Scientist: The target is a C1q domain-containing protein from Pinctada imbricata.

Target sequence: MDVRKDVGFLCSFTNHKVITANSQIKFDKVLRNDGHGYSAKTGIFTAPVEGLYQFYWSLLAAISKNIDINLIHEGKTITRNWIQHLSNHDSATCSNMVYLRVKKGETLFLQTTQSGGKLHSGAYCTFGGELIRY

Starting nanobody, numbered sequentially: QVQLQESGGGSVQAGGSLKLSCAASGRTFSLATMGWFRQAPGQDREFVATIFWFGTAYYADSVKGRFTISRDNAKNTGYLQMNSLKPEDTAVYYCAASYEPVGGAAELYDYWGQGTQVTVSS

This is the structural model for those sequences.
Amino acid sequence: MDVRKDVGFLCSFTNHKVITANSQIKFDKVLRNDGHGYSAKTGIFTAPVEGLYQFYWSLLAAISKNIDINLIHEGKTITRNWIQHLSNHDSATCSNMVYLRVKKGETLFLQTTQSGGKLHSGAYCTFGGELIRY
Amino acid sequence: QVQLQESGGGSVQAGGSLKLSCAASGRTFSLATMGWFRQAPGQDREFVATIFWFGTAYYADSVKGRFTISRDNAKNTGYLQMNSLKPEDTAVYYCAASYEPVGGAAELYDYWGQGTQVTVSS
């Protein structure tokens, strides 16, 4: 069966986002959603086909304390970003990218485990991914 | 705008089977998540099963192994095969849809059918 499809998503925020520890970060502004795997309601990508995927994100945080940004695949932390803050007026960007083999129906999302900070709206914060090959 | 219509409900003795259908019209069903929910008198609406447009399905623990959700995208129709029915399965069954890949929470579904009654007698 030929299931070749363009699969990929890119999302951001319409407004500044206050993030909550141990909940998926919900990027509500959908810029691309080929294959319909991303839900703005939940912030979760569900892979519509099995394959090797690239996932990437860049997040600008206006933070009053330390914050992590973590990629979660099927309940497991794949990678972590850490932003160390020494001042209430600082903001910082964290970015990362992974290649990961993902089975059909498996989920991925970004999460923090810290008491949350504020993520900037618009193109300052993006989360995306796409199927590279089957 | 999609319209959903359930059918196939009815009365059956415990241990029996029923197959529910959910026909979609007005918009293609082929990119929708379809779910089945049920509500017994005096209770909240309960998740039963969901199926993504690409065929992956999830079930509530109470029905796993007994119920099978499926879909026929060419007919714009979803199905719930219910086997080994128990009196506690008695409820109004609702078909629901969302054009996002959502799970088992009812508030995530935008479109709902009118419901079909399933009654399972001892």

All structures and binding effects here are computed, and none has been checked by experiment.

What does E100Y in the binder's CDR3 do?

Colleague: It is predicted to bind far more weakly. E100 lies against target S39 and K41, hydrogen bonding to S39 and the backbone of A40 and K41. The mutant has no reliable pose, plausibly because tyrosine cannot reproduce a carboxylate's bonds with that loop.

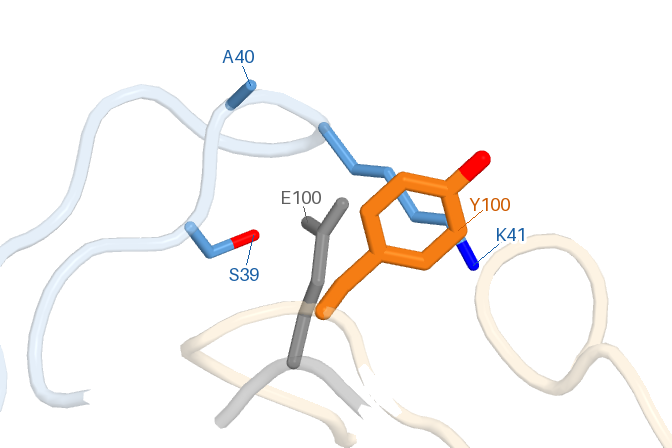
E100Y overlaid on the baseline pose near target S39, A40 and K41, with the old side chain gray, the new orange and target residues blue. Dashes in these pictures mark polar contacts in a single prediction; some don't hold up in repeat predictions, and the text doesn't count them.

Scientist: And L108H, also in CDR3?

Colleague: The calculation strongly disfavors it. L108 touches target T42, and its backbone hydrogen bonds to K41. Polar histidine may fit that spot poorly, though the mutant's placement is too uncertain to tell.

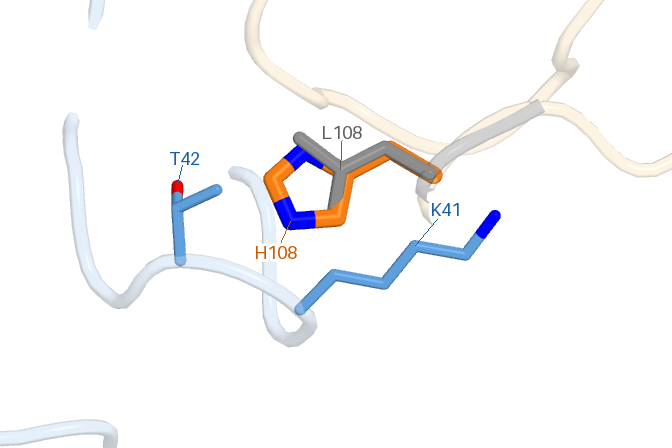
L108H overlaid on the baseline pose beside target K41 and T42.

Scientist: What about P101H/L108Y in the same loop?

Colleague: That pair is predicted to be highly deleterious. P101 normally rests along target H36, G37, Y38 and S39, and no convincing complex emerges for the mutant. Lost proline rigidity or added bulk near target T42 could be responsible.

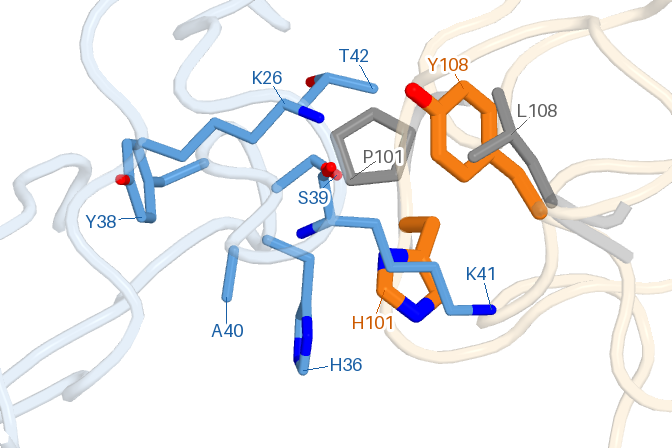
P101H/L108Y overlaid on the baseline pose near target H36, Y38, S39, K41 and T42.

Scientist: How does W53Y/T56S in CDR2 fare?

Colleague: Much weaker binding is predicted. W53 contacts target G35 and P48, while T56 only grazes target K104 and G105. The new contacts are unclear, and neither mutation can be blamed individually.

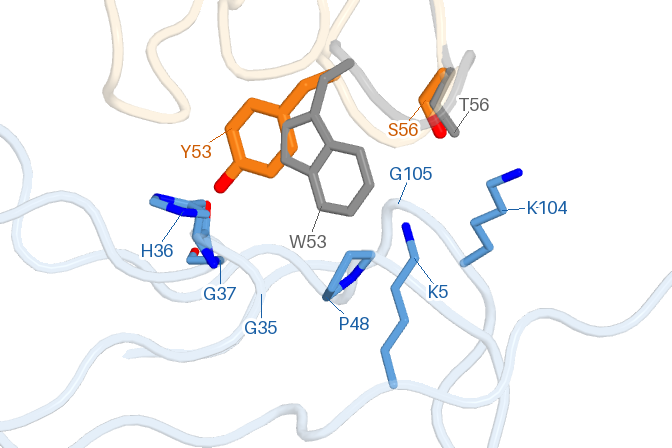
W53Y/T56S overlaid on the baseline pose near target G35, P48, K104 and G105.

Scientist: What of L31T/Y58K, in CDR1 and CDR2?

Colleague: This mutant is predicted to bind more tightly and becomes the baseline. T31 touches target H36 as leucine does. Y58's hydrogen bond to the backbone of target G105 disappears, and K58 finds no lasting partner. These contacts don't explain the gain.

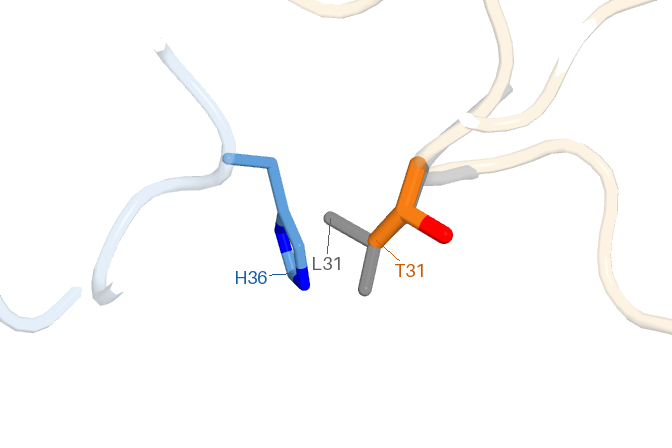
L31T beside target H36.

Scientist: From there, W53Y/K58L?

Colleague: It is predicted to be roughly neutral, so the baseline stays. W53 now sits against target H36; tyrosine keeps that contact and adds a hydrogen bond to the G35 backbone. Neither lysine nor leucine at binder position 58 steadily engages the target. An extra hydrogen bond need not bring a net gain.

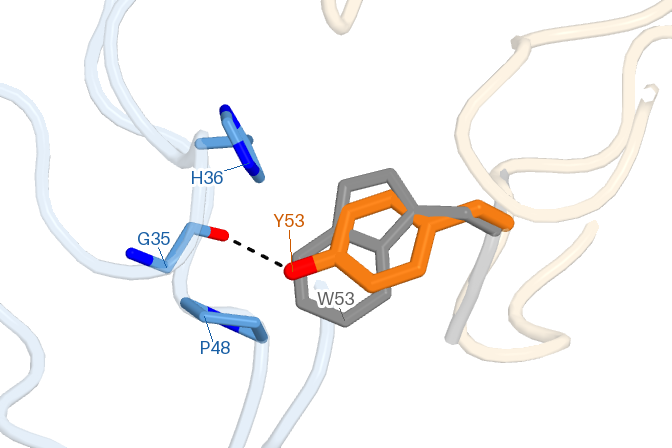
W53Y near target G35, H36 and P48.

Scientist: And F52L/T56Y in CDR2?

Colleague: The calculation disfavors it. L52 retains the contact with target T46, Y56 settles against target G105, and W53 gains a hydrogen bond to the target's G35 backbone. However, P101 loses touch with target H36. That loss, or leucine's smaller surface, may outweigh the additions.

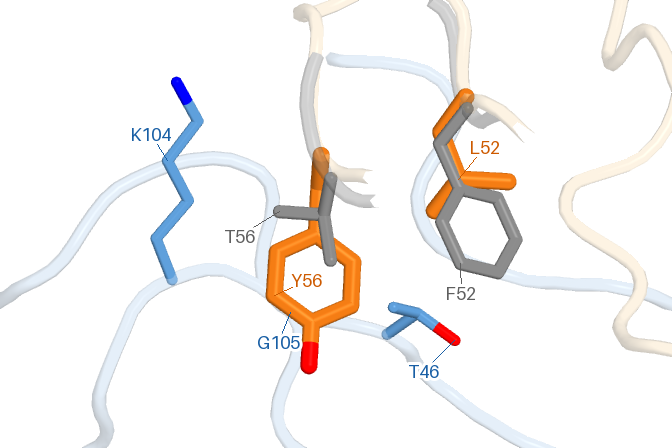
F52L/T56Y near target T46, K104 and G105.

Scientist: What happens with F54Y in CDR2?

Colleague: It is predicted to bind much more weakly. F54 nestles against target P48, K104 and G105, with its backbone hydrogen bonded to K104. Adding just a hydroxyl leaves no dependable pose, suggesting little tolerance for a change in shape or polarity.

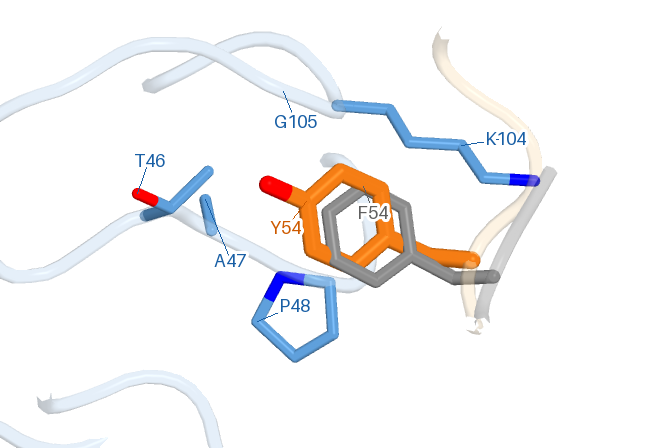
F54Y overlaid on the baseline pose near target P48, K104 and G105.

Scientist: And F54W?

Colleague: The calculation strongly disfavors tryptophan too. Its contacts cannot be assigned with confidence, but the larger ring system may not fit where phenylalanine meets target P48, K104 and G105.

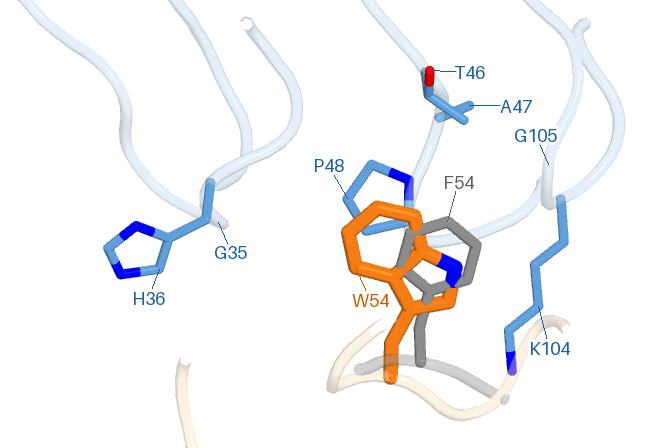
F54W among target T46, A47, P48, K104 and G105.

Scientist: What about W53Y/A105E, spanning CDR2 and CDR3?

Colleague: The pair is predicted to be beneficial and joins the baseline. Y53 keeps tryptophan's contact with target H36, and also lies against G35 and hydrogen bonds to its backbone. Glycine has no side chain, which probably eases that approach. Binder position 105 has no persistent contact before or after. Since W53Y fares differently with each accompanying mutation, it cannot take sole credit.

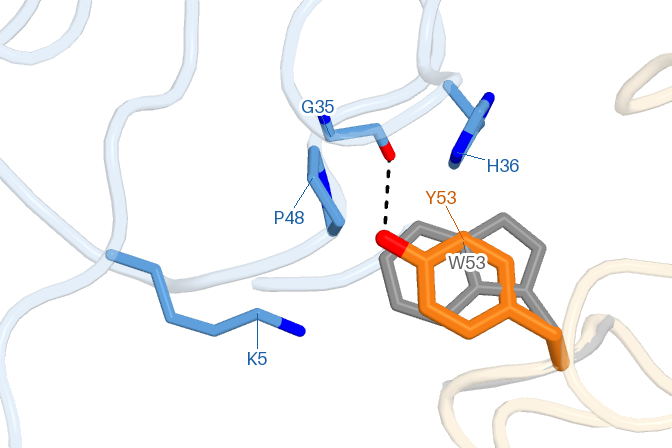
W53Y near target K5, G35, H36 and P48.

Scientist: How does Y53Q compare?

Colleague: Predicted binding is far weaker, with no trustworthy pose. Glutamine can form hydrogen bonds, but presumably lacks tyrosine's reach and broad surface against target G35 and H36.

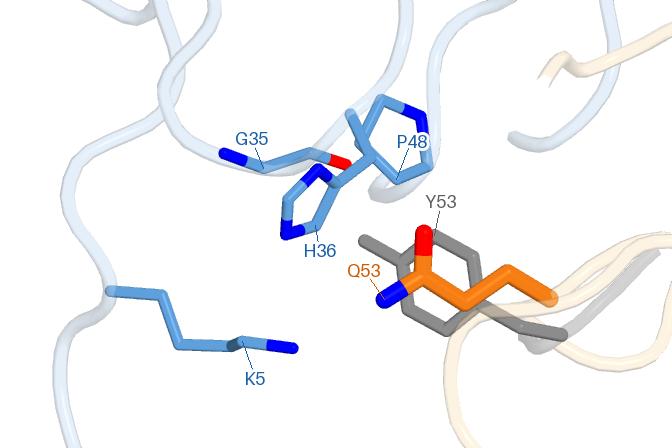
Y53Q overlaid on the baseline pose near target G35 and H36.

Scientist: What does D110S in CDR3 do?

Colleague: It is predicted to be severely deleterious. D110's salt bridge with target K41 becomes a hydrogen bond from neutral serine. Binder S98 also loses its hydrogen bond to that lysine, and Y53 its packing against target G35. The negative charge seems important, perhaps holding the lysine in position.

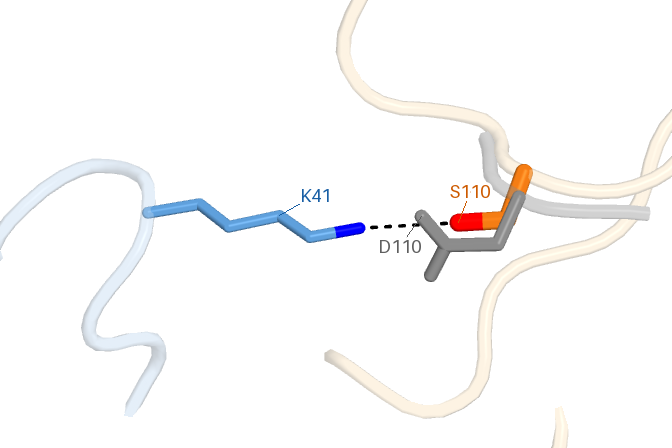
D110S beside target K41.

Scientist: And Y53H/P101L?

Colleague: The calculation heavily disfavors this mutant and cannot place it reliably. Y53 and P101 together cover the target loop from G35 to S39. A shorter aromatic or the loss of proline's compact ring could each spoil that fit.

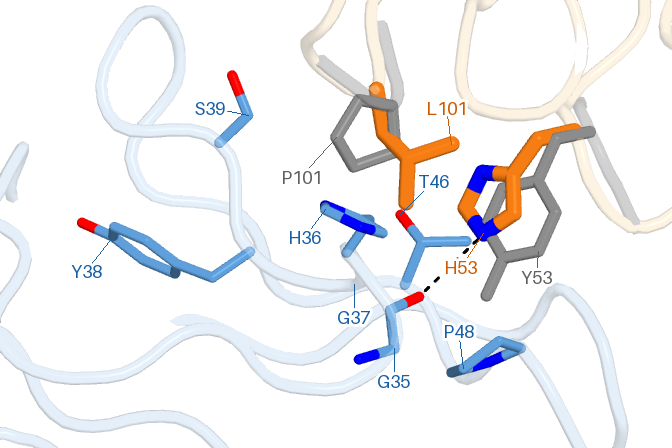
Y53H/P101L along target G35, H36, G37, Y38 and S39.

Scientist: How does F54M fare?

Colleague: Much weaker binding is predicted. Methionine still touches target P48 and K104 and keeps the backbone hydrogen bond to K104, but it misses target G105. Binder Y53 also stops resting against target G35. Taken with tyrosine and tryptophan, this suggests that the site suits phenylalanine's particular size and flat shape, and that being hydrophobic or aromatic is not enough.

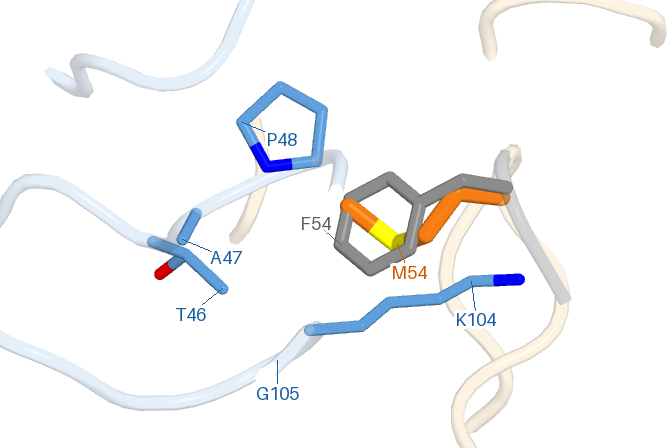
F54M near target T46, A47, P48, K104 and G105.

Scientist: What about P101N/D110Q?

Colleague: It is predicted to bind far more weakly. It replaces the proline lying along target G37 to S39 and removes the charge paired with target K41. The resulting pose is uncertain, but D110S suggests that losing the charge contributes.

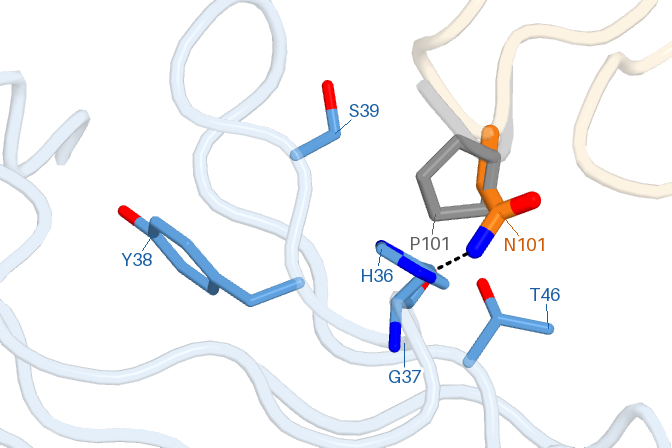
P101N near target H36, G37, Y38, S39 and T46.

Scientist: And S30G in CDR1?

Colleague: The calculation favors it, and it enters the baseline. Neither serine nor glycine stays in touch with the target here, so direct contacts don't account for the gain. Glycine allows more backbone conformations and might help the loop settle, with neighboring T31 against target H36, but that is conjecture.

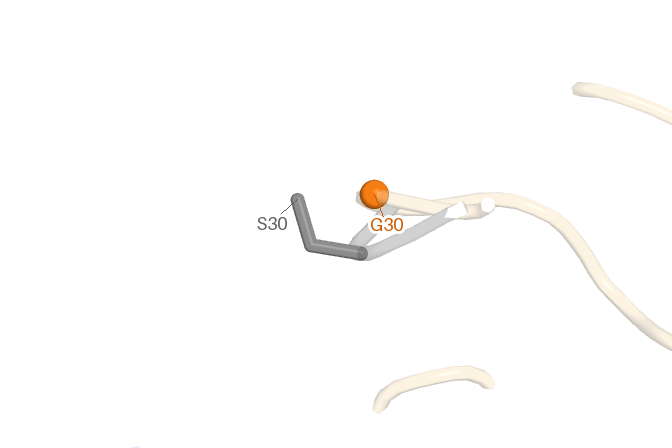
S30G in the binder, with no target residue close enough to be drawn.

Scientist: Which design comes out best overall?

Colleague: The one carrying S30G/L31T/W53Y/Y58K/A105E. It is predicted to bind far more tightly than the starting nanobody, though confidence in its modeled interface is only moderate.

Final sequence: QVQLQESGGGSVQAGGSLKLSCAASGRTFGTATMGWFRQAPGQDREFVATIFYFGTAKYADSVKGRFTISRDNAKNTGYLQMNSLKPEDTAVYYCAASYEPVGGEAELYDYWGQGTQVTVSS

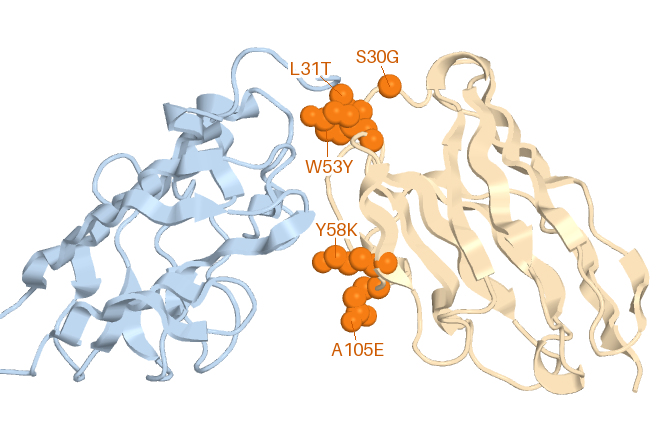
The whole final complex, with the target pale blue, the binder pale orange and the side chains that differ from the start as orange spheres.

Scientist: So what does this target want from a binder?

Colleague: The predictions favor a CDR3 that follows the target loop from H36 to T42, with two acidic side chains around K41. Binder E100 hydrogen bonds to target S39 and the loop's backbone, while D110 forms a salt bridge with the lysine, supported by a hydrogen bond from S98. Compact P101 lies along the loop, and aliphatic L108 covers target K41 and T42.

In CDR2, they favor three aromatics: F52 against target T46, Y53 hydrogen bonded to the backbone of target G35, and F54 fitted against target P48, K104 and G105. The case is clearest for F54, where all three replacements are strongly disfavored. F52 changes only as part of a pair, and tyrosine outdoes tryptophan at 53 only alongside A105E.

The calculations argue against removing either acidic charge, replacing P101 or F54, shrinking Y53, or putting histidine at 108. The predicted gains instead all involve binder positions that end up without steady target contact, namely 30, 58 and 105, and they leave the CDR3 contact residues and F54 in place.